# Editing a nanobody against a Phyllobacterium DUF6894 protein

The target was a DUF6894 domain-containing protein from Phyllobacterium.

Target sequence: MPLFRFVFDEGEGLDAITPIAFPDHEAAIDAAHKAAKESLIDAVIEGYDPTTWVVRIYNEPGELLKTIFVSDLLRTKTE

Starting nanobody, numbered sequentially along the chain: QVQLQESGGGLVQPGGSLRLSCAASGTRSRSYYMGWYRQAPGKERELVASIYGGALISYAESVEGRFTISRDNVKNTLYLQMNSLKPEDTAMYYCRDEKYGSWGQGTQVTVSS

Computed backbone of the complex, before any changes:
Amino acid sequence: MPLFRFVFDEGEGLDAITPIAFPDHEAAIDAAHKAAKESLIDAVIEGYDPTTWVVRIYNEPGELLKTIFVSDLLRTKTE
Amino acid sequence: QVQLQESGGGLVQPGGSLRLSCAASGTRSRSYYMGWYRQAPGKERELVASIYGGALISYAESVEGRFTISRDNVKNTLYLQMNSLKPEDTAMYYCRDEKYGSWGQGTQVTVSS
């Protein structure tokens, strides 16, 4: 399975984690969304402001595949 | 500023299971990037598993398929479920806040044949 890199920018520096294998880049992006949602929930509970936080997903050669803005996760639409 | 306290270690037979816990407290104790490390006598401390946000999980090759890392975000507690334990898993186990580099005191796991 291909390796992906995740870089988390939480306003106090960048957190780069050990590359992780996923079947494809869509699976990697979905996992990053889930991780970002959990970090958002915890930040709100603790009284932090996550609105400037971002997650960047790269492939193994270092090409940027996706930038997830944590603030966009706050825009859940009601149906 | 993060304070970490491990628990759940002990003596277990080969093939047995243990569940380690790491309670985190203090400012920024809800860091979403946490890990478990272990150190056997005479060896350097090695990464066992890491987790970011419940979904970005990595394991050392030697434990993949046997260990499961997880986190309870409400309790701010990191877990390591260790199954099919082997004598080679004997070590002091530490949790770490990967963002700030804070370590717990460690909990001993001993797997005796």

All structures and binding outcomes here were computed, with no affinity measurements behind them.

## Leucine in place of Tyr52, threonine in place of Ser58

In the binder's CDR2, Tyr52 lay against target Phe8 and hydrogen-bonded to Glu10, while Ser58 grazed target Thr18 and Ile20. The candidate scored level with the parent sequence, which was retained. Leucine kept the Phe8 contact and threonine only brushed Ile20, suggesting that the lost hydrogen bond was dispensable.

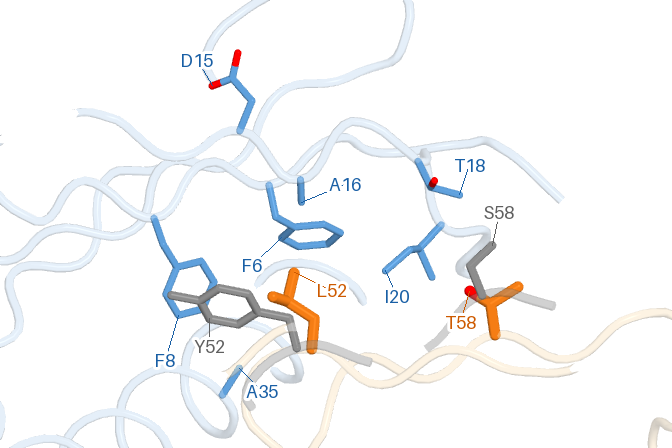
Leucine at 52 and threonine at 58 near target Phe8, Thr18 and Ile20, with old side chains gray, new ones orange and target residues blue. In every panel, a dashed line is a polar contact in that particular model; the description keeps to bonds found in a majority of the models.

## Histidine in place of Ala55, valine in place of Leu56

Binder Ala55 rested on the target helix at Ala31, Lys34 and Ala35. Neighboring Leu56 filled a hydrophobic pocket formed by target Phe6, Phe8, Ile17, Ile20, Phe22, Ala31 and Ala35. The calculation disfavored this pair, and no reliable complex emerged. Histidine may have crowded the helix, or valine underfilled the pocket.

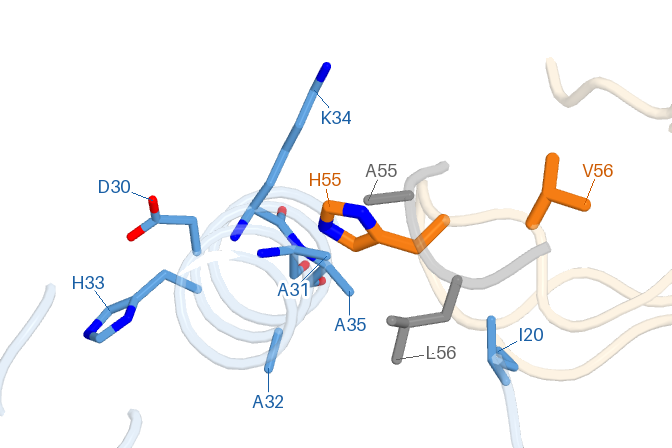
Histidine at 55 and valine at 56, overlaid on the parent pose near target Ile20, Ala31 and Ala35.

## Histidine in place of Tyr52, alanine in place of Gly53

Binder Tyr52 engaged target Phe8 and Glu10; Gly53 skimmed the target helix. These edits were predicted to be tolerated, without displacing the parent sequence. Histidine met target Phe8 and Ile17, and alanine reached Ala35, perhaps offsetting contacts lost from CDR1.

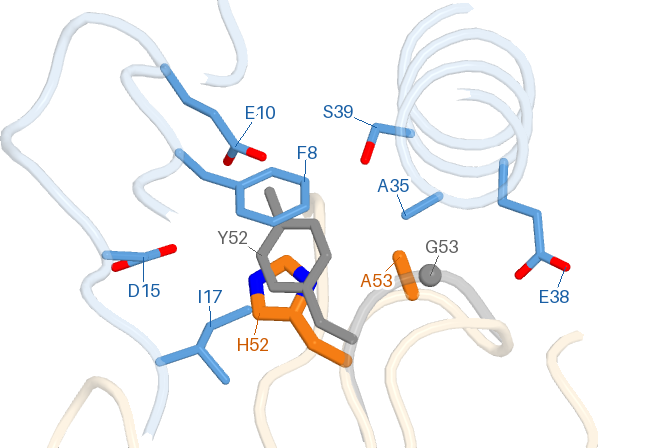
Histidine at 52 and alanine at 53 beside target Phe8, Ile17 and Ala35.

## Threonine in place of Tyr33, alanine in place of Leu56

CDR1's Tyr33 covered Asp15 and Ile17 on a target strand, and binder Leu56 occupied the pocket. The candidate was far inferior by the score and could not be placed reliably. An emptied pocket was a plausible cause, though both side chains shrank.

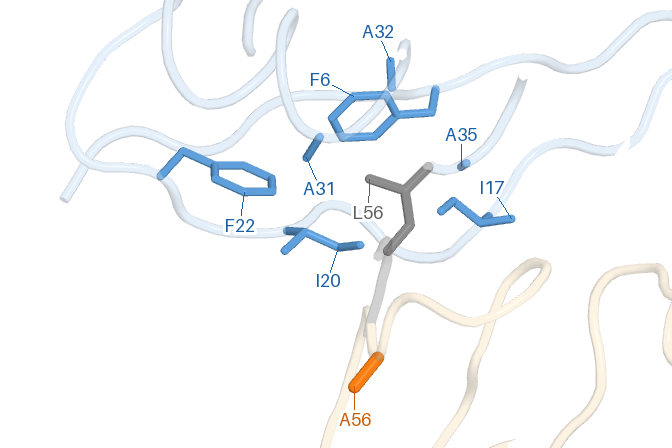
Alanine at 56, overlaid on the parent pose among target Phe6, Ile20 and Phe22.

## Aspartate in place of Tyr32, leucine in place of Gly54

Binder Tyr32 contacted target Ser39, Asp42 and Ala43, including hydrogen bonds to the backbone; Gly54 hardly met target Glu38. Predicted binding was essentially unchanged, so the parent sequence stood. Aspartate hydrogen-bonded to target Ser39 but approached the acidic Glu10 and Asp42. Leucine leaned on target Glu38 and bonded to it through the backbone, possibly balancing the repulsion.

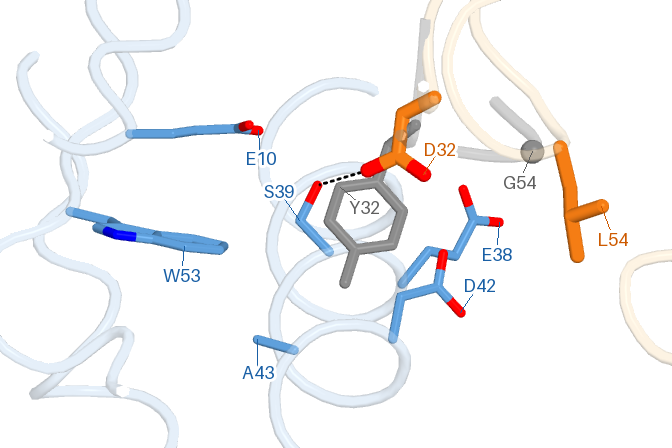
Aspartate at 32 and leucine at 54 near target Glu10, Glu38 and Asp42.

## Alanine in place of Thr27, leucine in place of Gly53

Binder Thr27 had no lasting contact, and Gly53 skimmed target Lys34, Ala35 and Glu38. The calculation was indifferent, and neither edit was kept. Alanine stayed unengaged, while leucine reached target Phe8, Ala35, Glu38 and Ser39. Losses in CDR1 may have cancelled that extra packing.

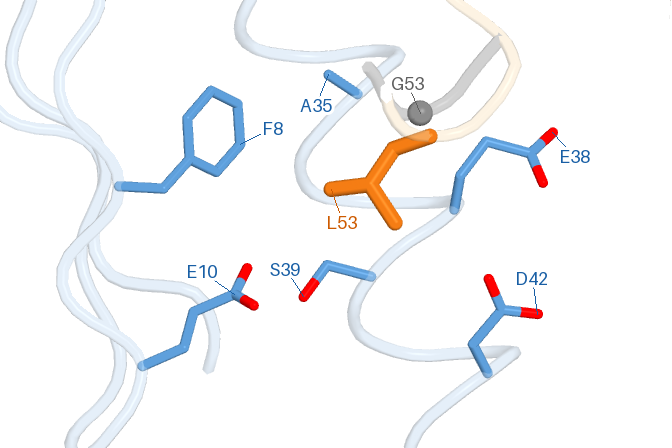
Leucine at 53 beside target Phe8, Ala35, Glu38 and Ser39.

## Serine in place of Gly53, tyrosine in place of Ser58

Binder Gly53 and Ser58 made only glancing contacts, with the target helix and its Thr18 loop respectively. Together the edits were predicted to strengthen binding, and this candidate became the parent sequence. Serine settled against target Ala35 and Glu38, tyrosine covered Thr18, and binder Tyr33 gained hydrogen bonds to that threonine. Filling out both margins probably helped.

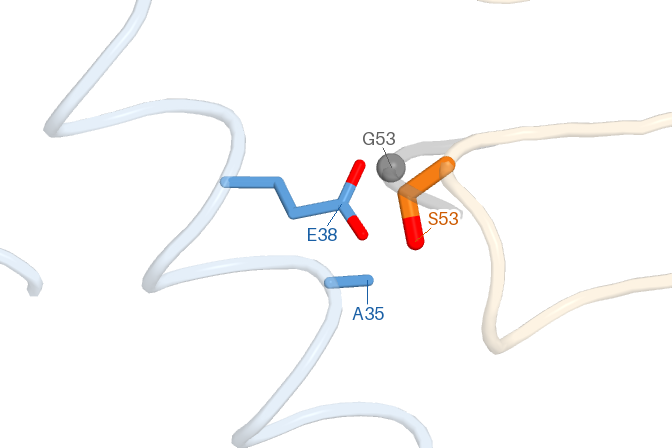
Serine at 53 against target Ala35 and Glu38.

## Leucine in place of Arg30, glycine in place of Leu56

Arg30 in CDR1 lay on target Tyr48, and binder Leu56 still filled the pocket. The change was predicted to be severely damaging and gave no dependable pose. Glycine offered the pocket no side chain, a likely cost, although losing arginine may also have mattered.

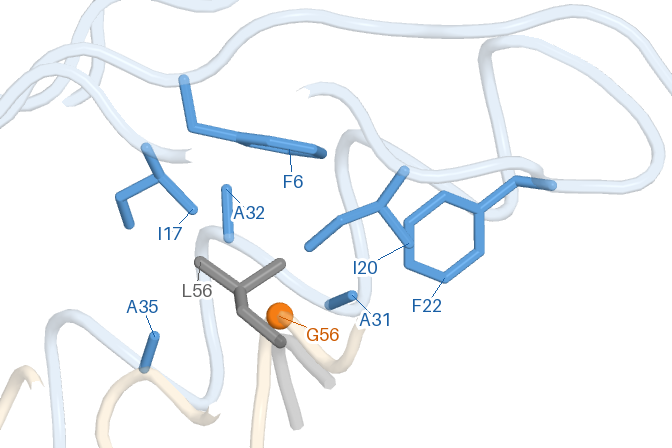
Glycine at 56, overlaid on the parent pose near target Phe6, Ile20 and Phe22.

## Lysine in place of Ser29, aspartate in place of Tyr52

Binder Ser29 hydrogen-bonded to target Glu46. Binder Tyr52 now touched target Phe8 and Ile17 and bonded to Glu10 and Ser39. Predicted binding diminished sharply, leaving the pose uncertain. A carboxylate between hydrophobic residues and near target Glu10 seemed the likelier liability.

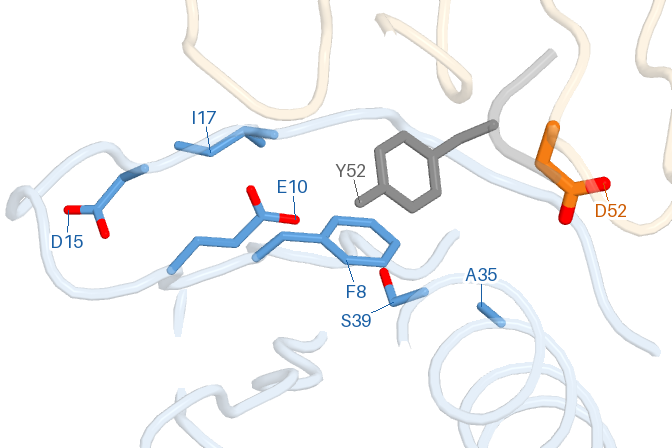
Aspartate at 52 near target Phe8, Glu10 and Ile17.

## Valine in place of Leu56, tryptophan in place of Tyr58

Binder Leu56 sat in the pocket, with Tyr58 nearby on target Thr18. The calculation strongly disfavored the candidate and found no convincing arrangement. Both valine-containing candidates had now fared poorly, suggesting insufficient reach at 56, though neither tested it alone.

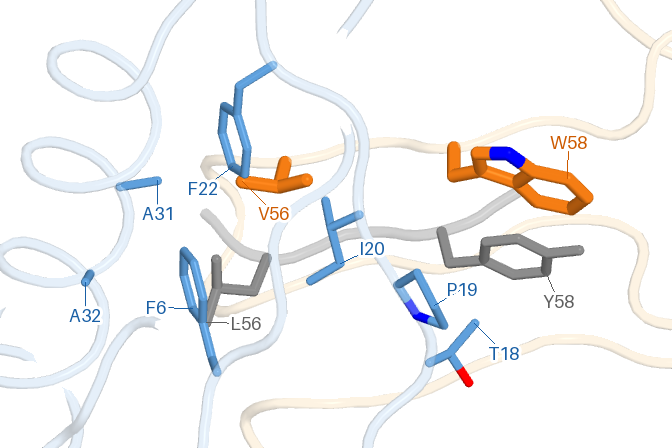
Valine at 56 and tryptophan at 58 near target Thr18, Ile20 and Phe22.

## Tyrosine in place of Arg28, phenylalanine in place of Leu56

Binder Arg28 only brushed target Glu12 and Tyr48, whereas Leu56 was enclosed by the pocket. These edits were predicted to weaken binding greatly, and the model did not settle on a pose. The pocket may have been too tight for a rigid ring, making shape as important as hydrophobicity.

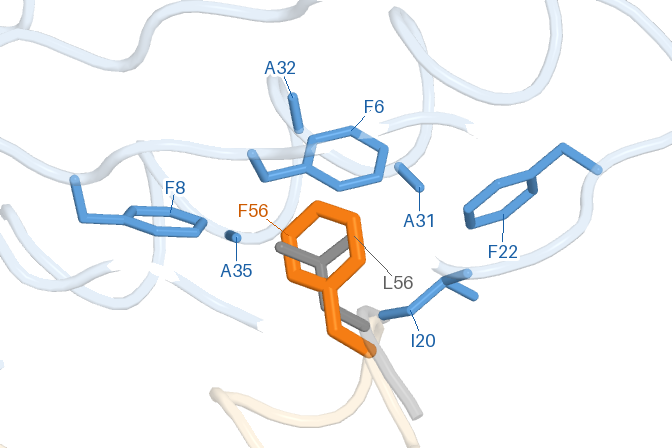
Phenylalanine at 56 among target Phe6, Phe8, Ile20 and Phe22.

## Histidine in place of Ser29, histidine in place of Ser50

Binder Ser29 bonded to target Glu46, and Ser50 in CDR2 grazed target Thr18. By the score, the candidate was inferior. His50 gained a hydrogen bond to target Thr18, but His29 scarcely reached Glu46, apparently an unprofitable exchange.

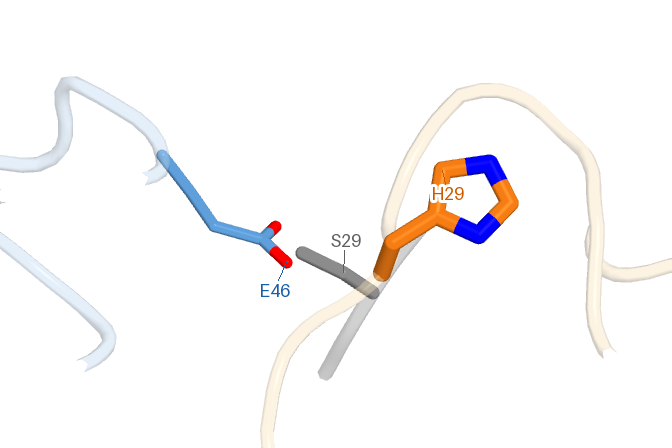
Histidine at 29 near target Glu46.

## Leucine in place of Tyr52, arginine in place of Gly54

Binder Tyr52 touched target Phe8, Ile17, Glu10 and Ser39; Gly54 made a backbone hydrogen bond to target Glu38. The pair was predicted to boost binding substantially and was carried forward. Leucine preserved the two hydrophobic contacts, while arginine kept the backbone bond and added a salt bridge to target Glu38. Binder Tyr33 shifted its hydrogen bonding from target Thr18 to Ala16. Leucine had appeared in a neutral candidate earlier, so charge pairing was the more attractive explanation, although arginine was never tested alone.

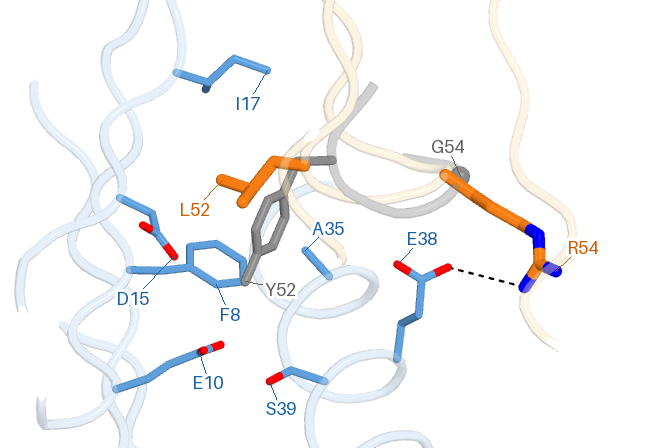
Leucine at 52 and arginine at 54 beside target Phe8, Ile17 and Glu38.

## Leucine in place of Tyr32, glutamine in place of Ser50

Binder Tyr32 now rested on target Asp42, and Ser50 grazed target Ile17. The candidate proved far inferior by the score. Leucine still touched target Asp42 and glutamine made only slight contacts, but binder Tyr33 left target Asp15 and Ala16 for Phe8 and Glu10. Releasing that strand may have been costly, though the contacts did not fully explain so large a drop.

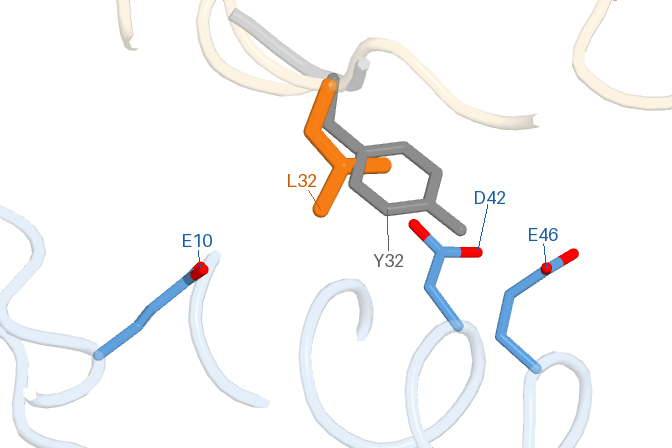
Leucine at 32 near target Glu10, Asp42 and Glu46.

## Tryptophan in place of Tyr33, proline in place of Ser53

Binder Tyr33 ran along target Asp15, Ala16 and Ile17, while Ser53 touched target Ala35 and hydrogen-bonded to Glu38. A steep loss of binding was predicted, with no trustworthy pose. Tryptophan could have crowded the strand, or proline distorted CDR2.

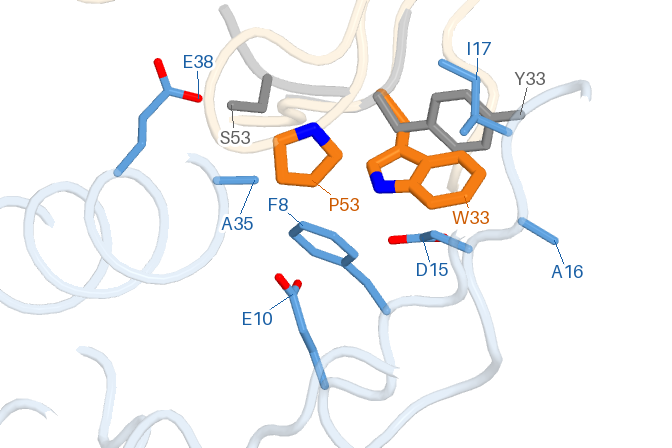
Tryptophan at 33 and proline at 53, overlaid on the parent pose near target Asp15, Ile17 and Glu38.

## Phenylalanine in place of Leu52, glycine in place of Ser53

Binder Leu52 contacted target Phe8 and Ile17; Ser53 engaged target Ala35 and Glu38. This combination was disfavored by the calculation. Phenylalanine added target Asp15 to its contacts, but glycine hardly reached the helix and binder Arg54 lost its salt bridge. A looser hold on the helix probably outweighed the added packing.

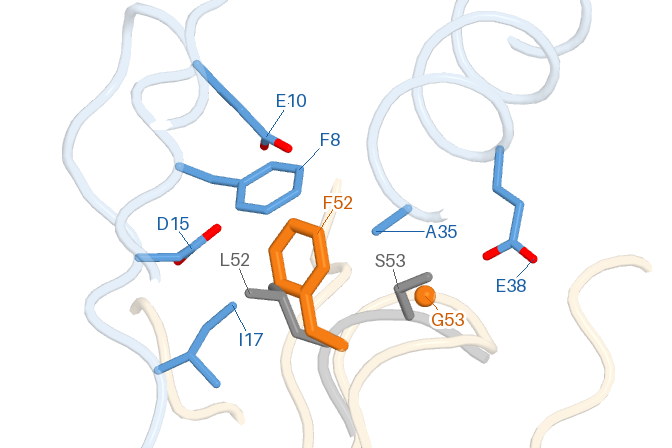
Phenylalanine at 52 and glycine at 53 near target Phe8, Asp15 and Glu38.

## Leucine in place of Tyr32, valine in place of Tyr33

Binder Tyr32 lay on target Asp42, and Tyr33 followed the target strand from Asp15 to Ile17. The edits were predicted to be advantageous and entered the parent sequence. Leucine moved onto target Phe8, Glu10 and Asp15, valine touched Asp15 and Ile17, and both made backbone hydrogen bonds with Asp15. Binder Ser53 lost its bond to target Glu38. Leucine at 32 had fared badly alongside Tyr33 and Gln50, so the smaller valine may have let CDR1 approach the strand differently.

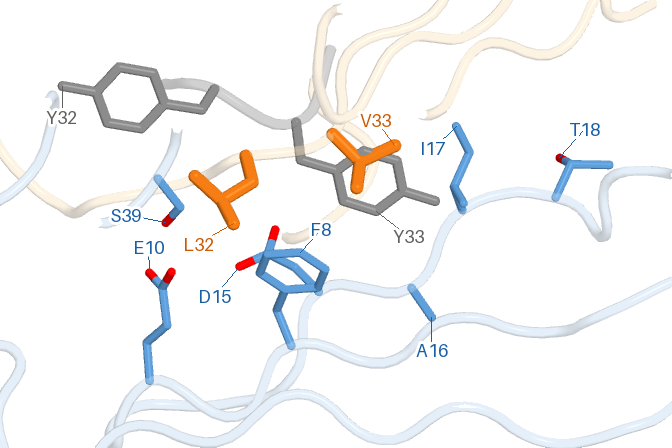
Leucine at 32 and valine at 33 against target Phe8, Asp15 and Ile17.

## Glutamate in place of Ser53, isoleucine in place of Tyr58

Binder Ser53 touched target Ala35, and Tyr58 covered target Thr18. The candidate was strongly disfavored by the calculation and lacked a credible pose. Repulsion from target Glu38 and Asp42 was a reasonable suspect, as was losing the aromatic ring.

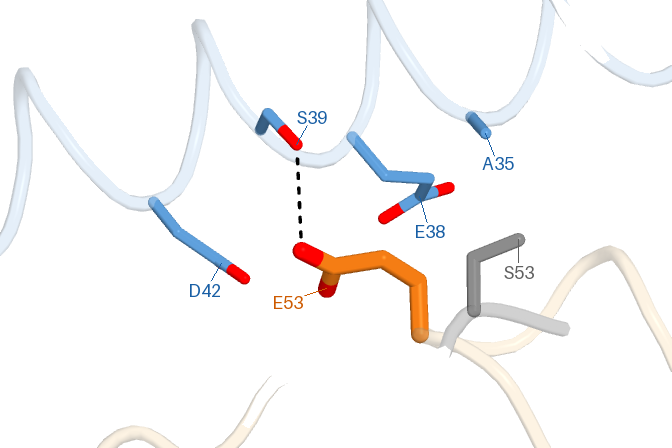
Glutamate at 53 near target Ala35, Glu38 and Asp42.

## Aspartate in place of Leu32, arginine in place of Tyr58

Binder Leu32 engaged target Phe8, Glu10 and Asp15, while Tyr58 lay on target Thr18. The edits were predicted to weaken binding markedly. Arginine retained target Thr18 and bonded to the Pro19 backbone, but aspartate lost leucine's contacts and sat near the like-charged target Asp15. Aspartate had been tolerated in an earlier candidate, so its likely cost here reflected the rearranged CDR1.

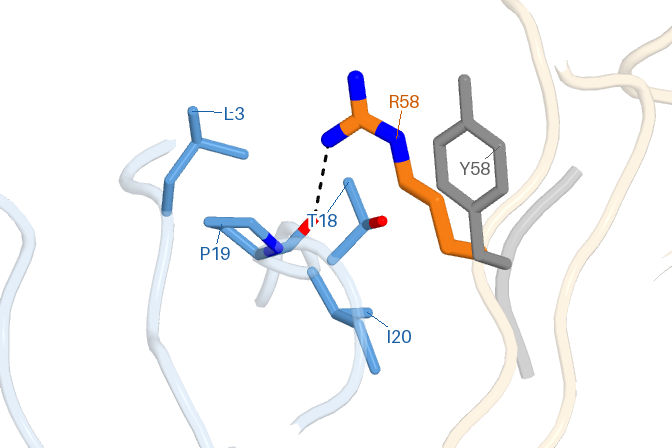
Arginine at 58 beside target Thr18 and Pro19.

## What the target wants from a binder

The best design carried Leu32, Val33, Leu52, Ser53, Arg54 and Tyr58. It was far superior to the starting nanobody by the score, with a confidently modelled interface.

Final sequence: QVQLQESGGGLVQPGGSLRLSCAASGTRSRSLVMGWYRQAPGKERELVASILSRALIYYAESVEGRFTISRDNVKNTLYLQMNSLKPEDTAMYYCRDEKYGSWGQGTQVTVSS

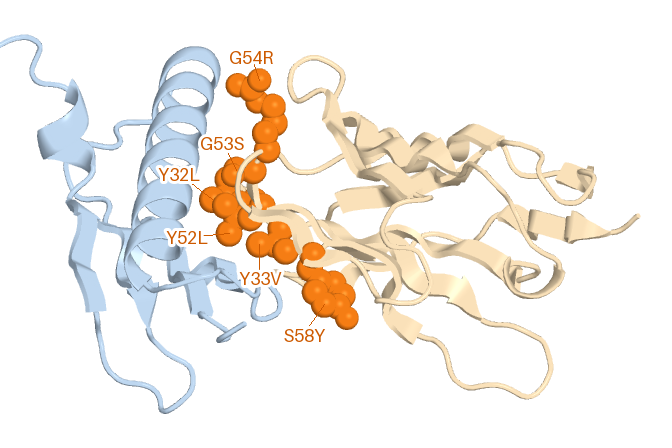
The final complex, with the target pale blue, the binder pale orange and the changed side chains as orange spheres.

The predictions favor leucine at binder position 56, in the pocket lined by target Phe6, Phe8, Ile20 and Phe22, with a small alanine beside it at 55. Every candidate that replaced this leucine lost its reliable pose. They also favor compact hydrophobic residues at 32, 33 and 52 over target Phe8 and Ile17, with CDR1 making backbone bonds to target Asp15. Serine at 53 suited the target helix, and tyrosine at 58 suited target Thr18.

Around that core, the acidic surface appears to prefer basic partners. In the final model, binder Arg30 formed salt bridges with target Glu10 and Glu46, and binder Lys99 with target Asp15. Binder Arg54 held target Glu38 by packing and a backbone bond, although its earlier salt bridge was absent.

The calculations argue against resizing Leu56, against acids at 52, 53 or the repositioned 32, and against proline at 53 combined with tryptophan at 33. Because every candidate carried two edits, these preferences for individual positions remain inferences.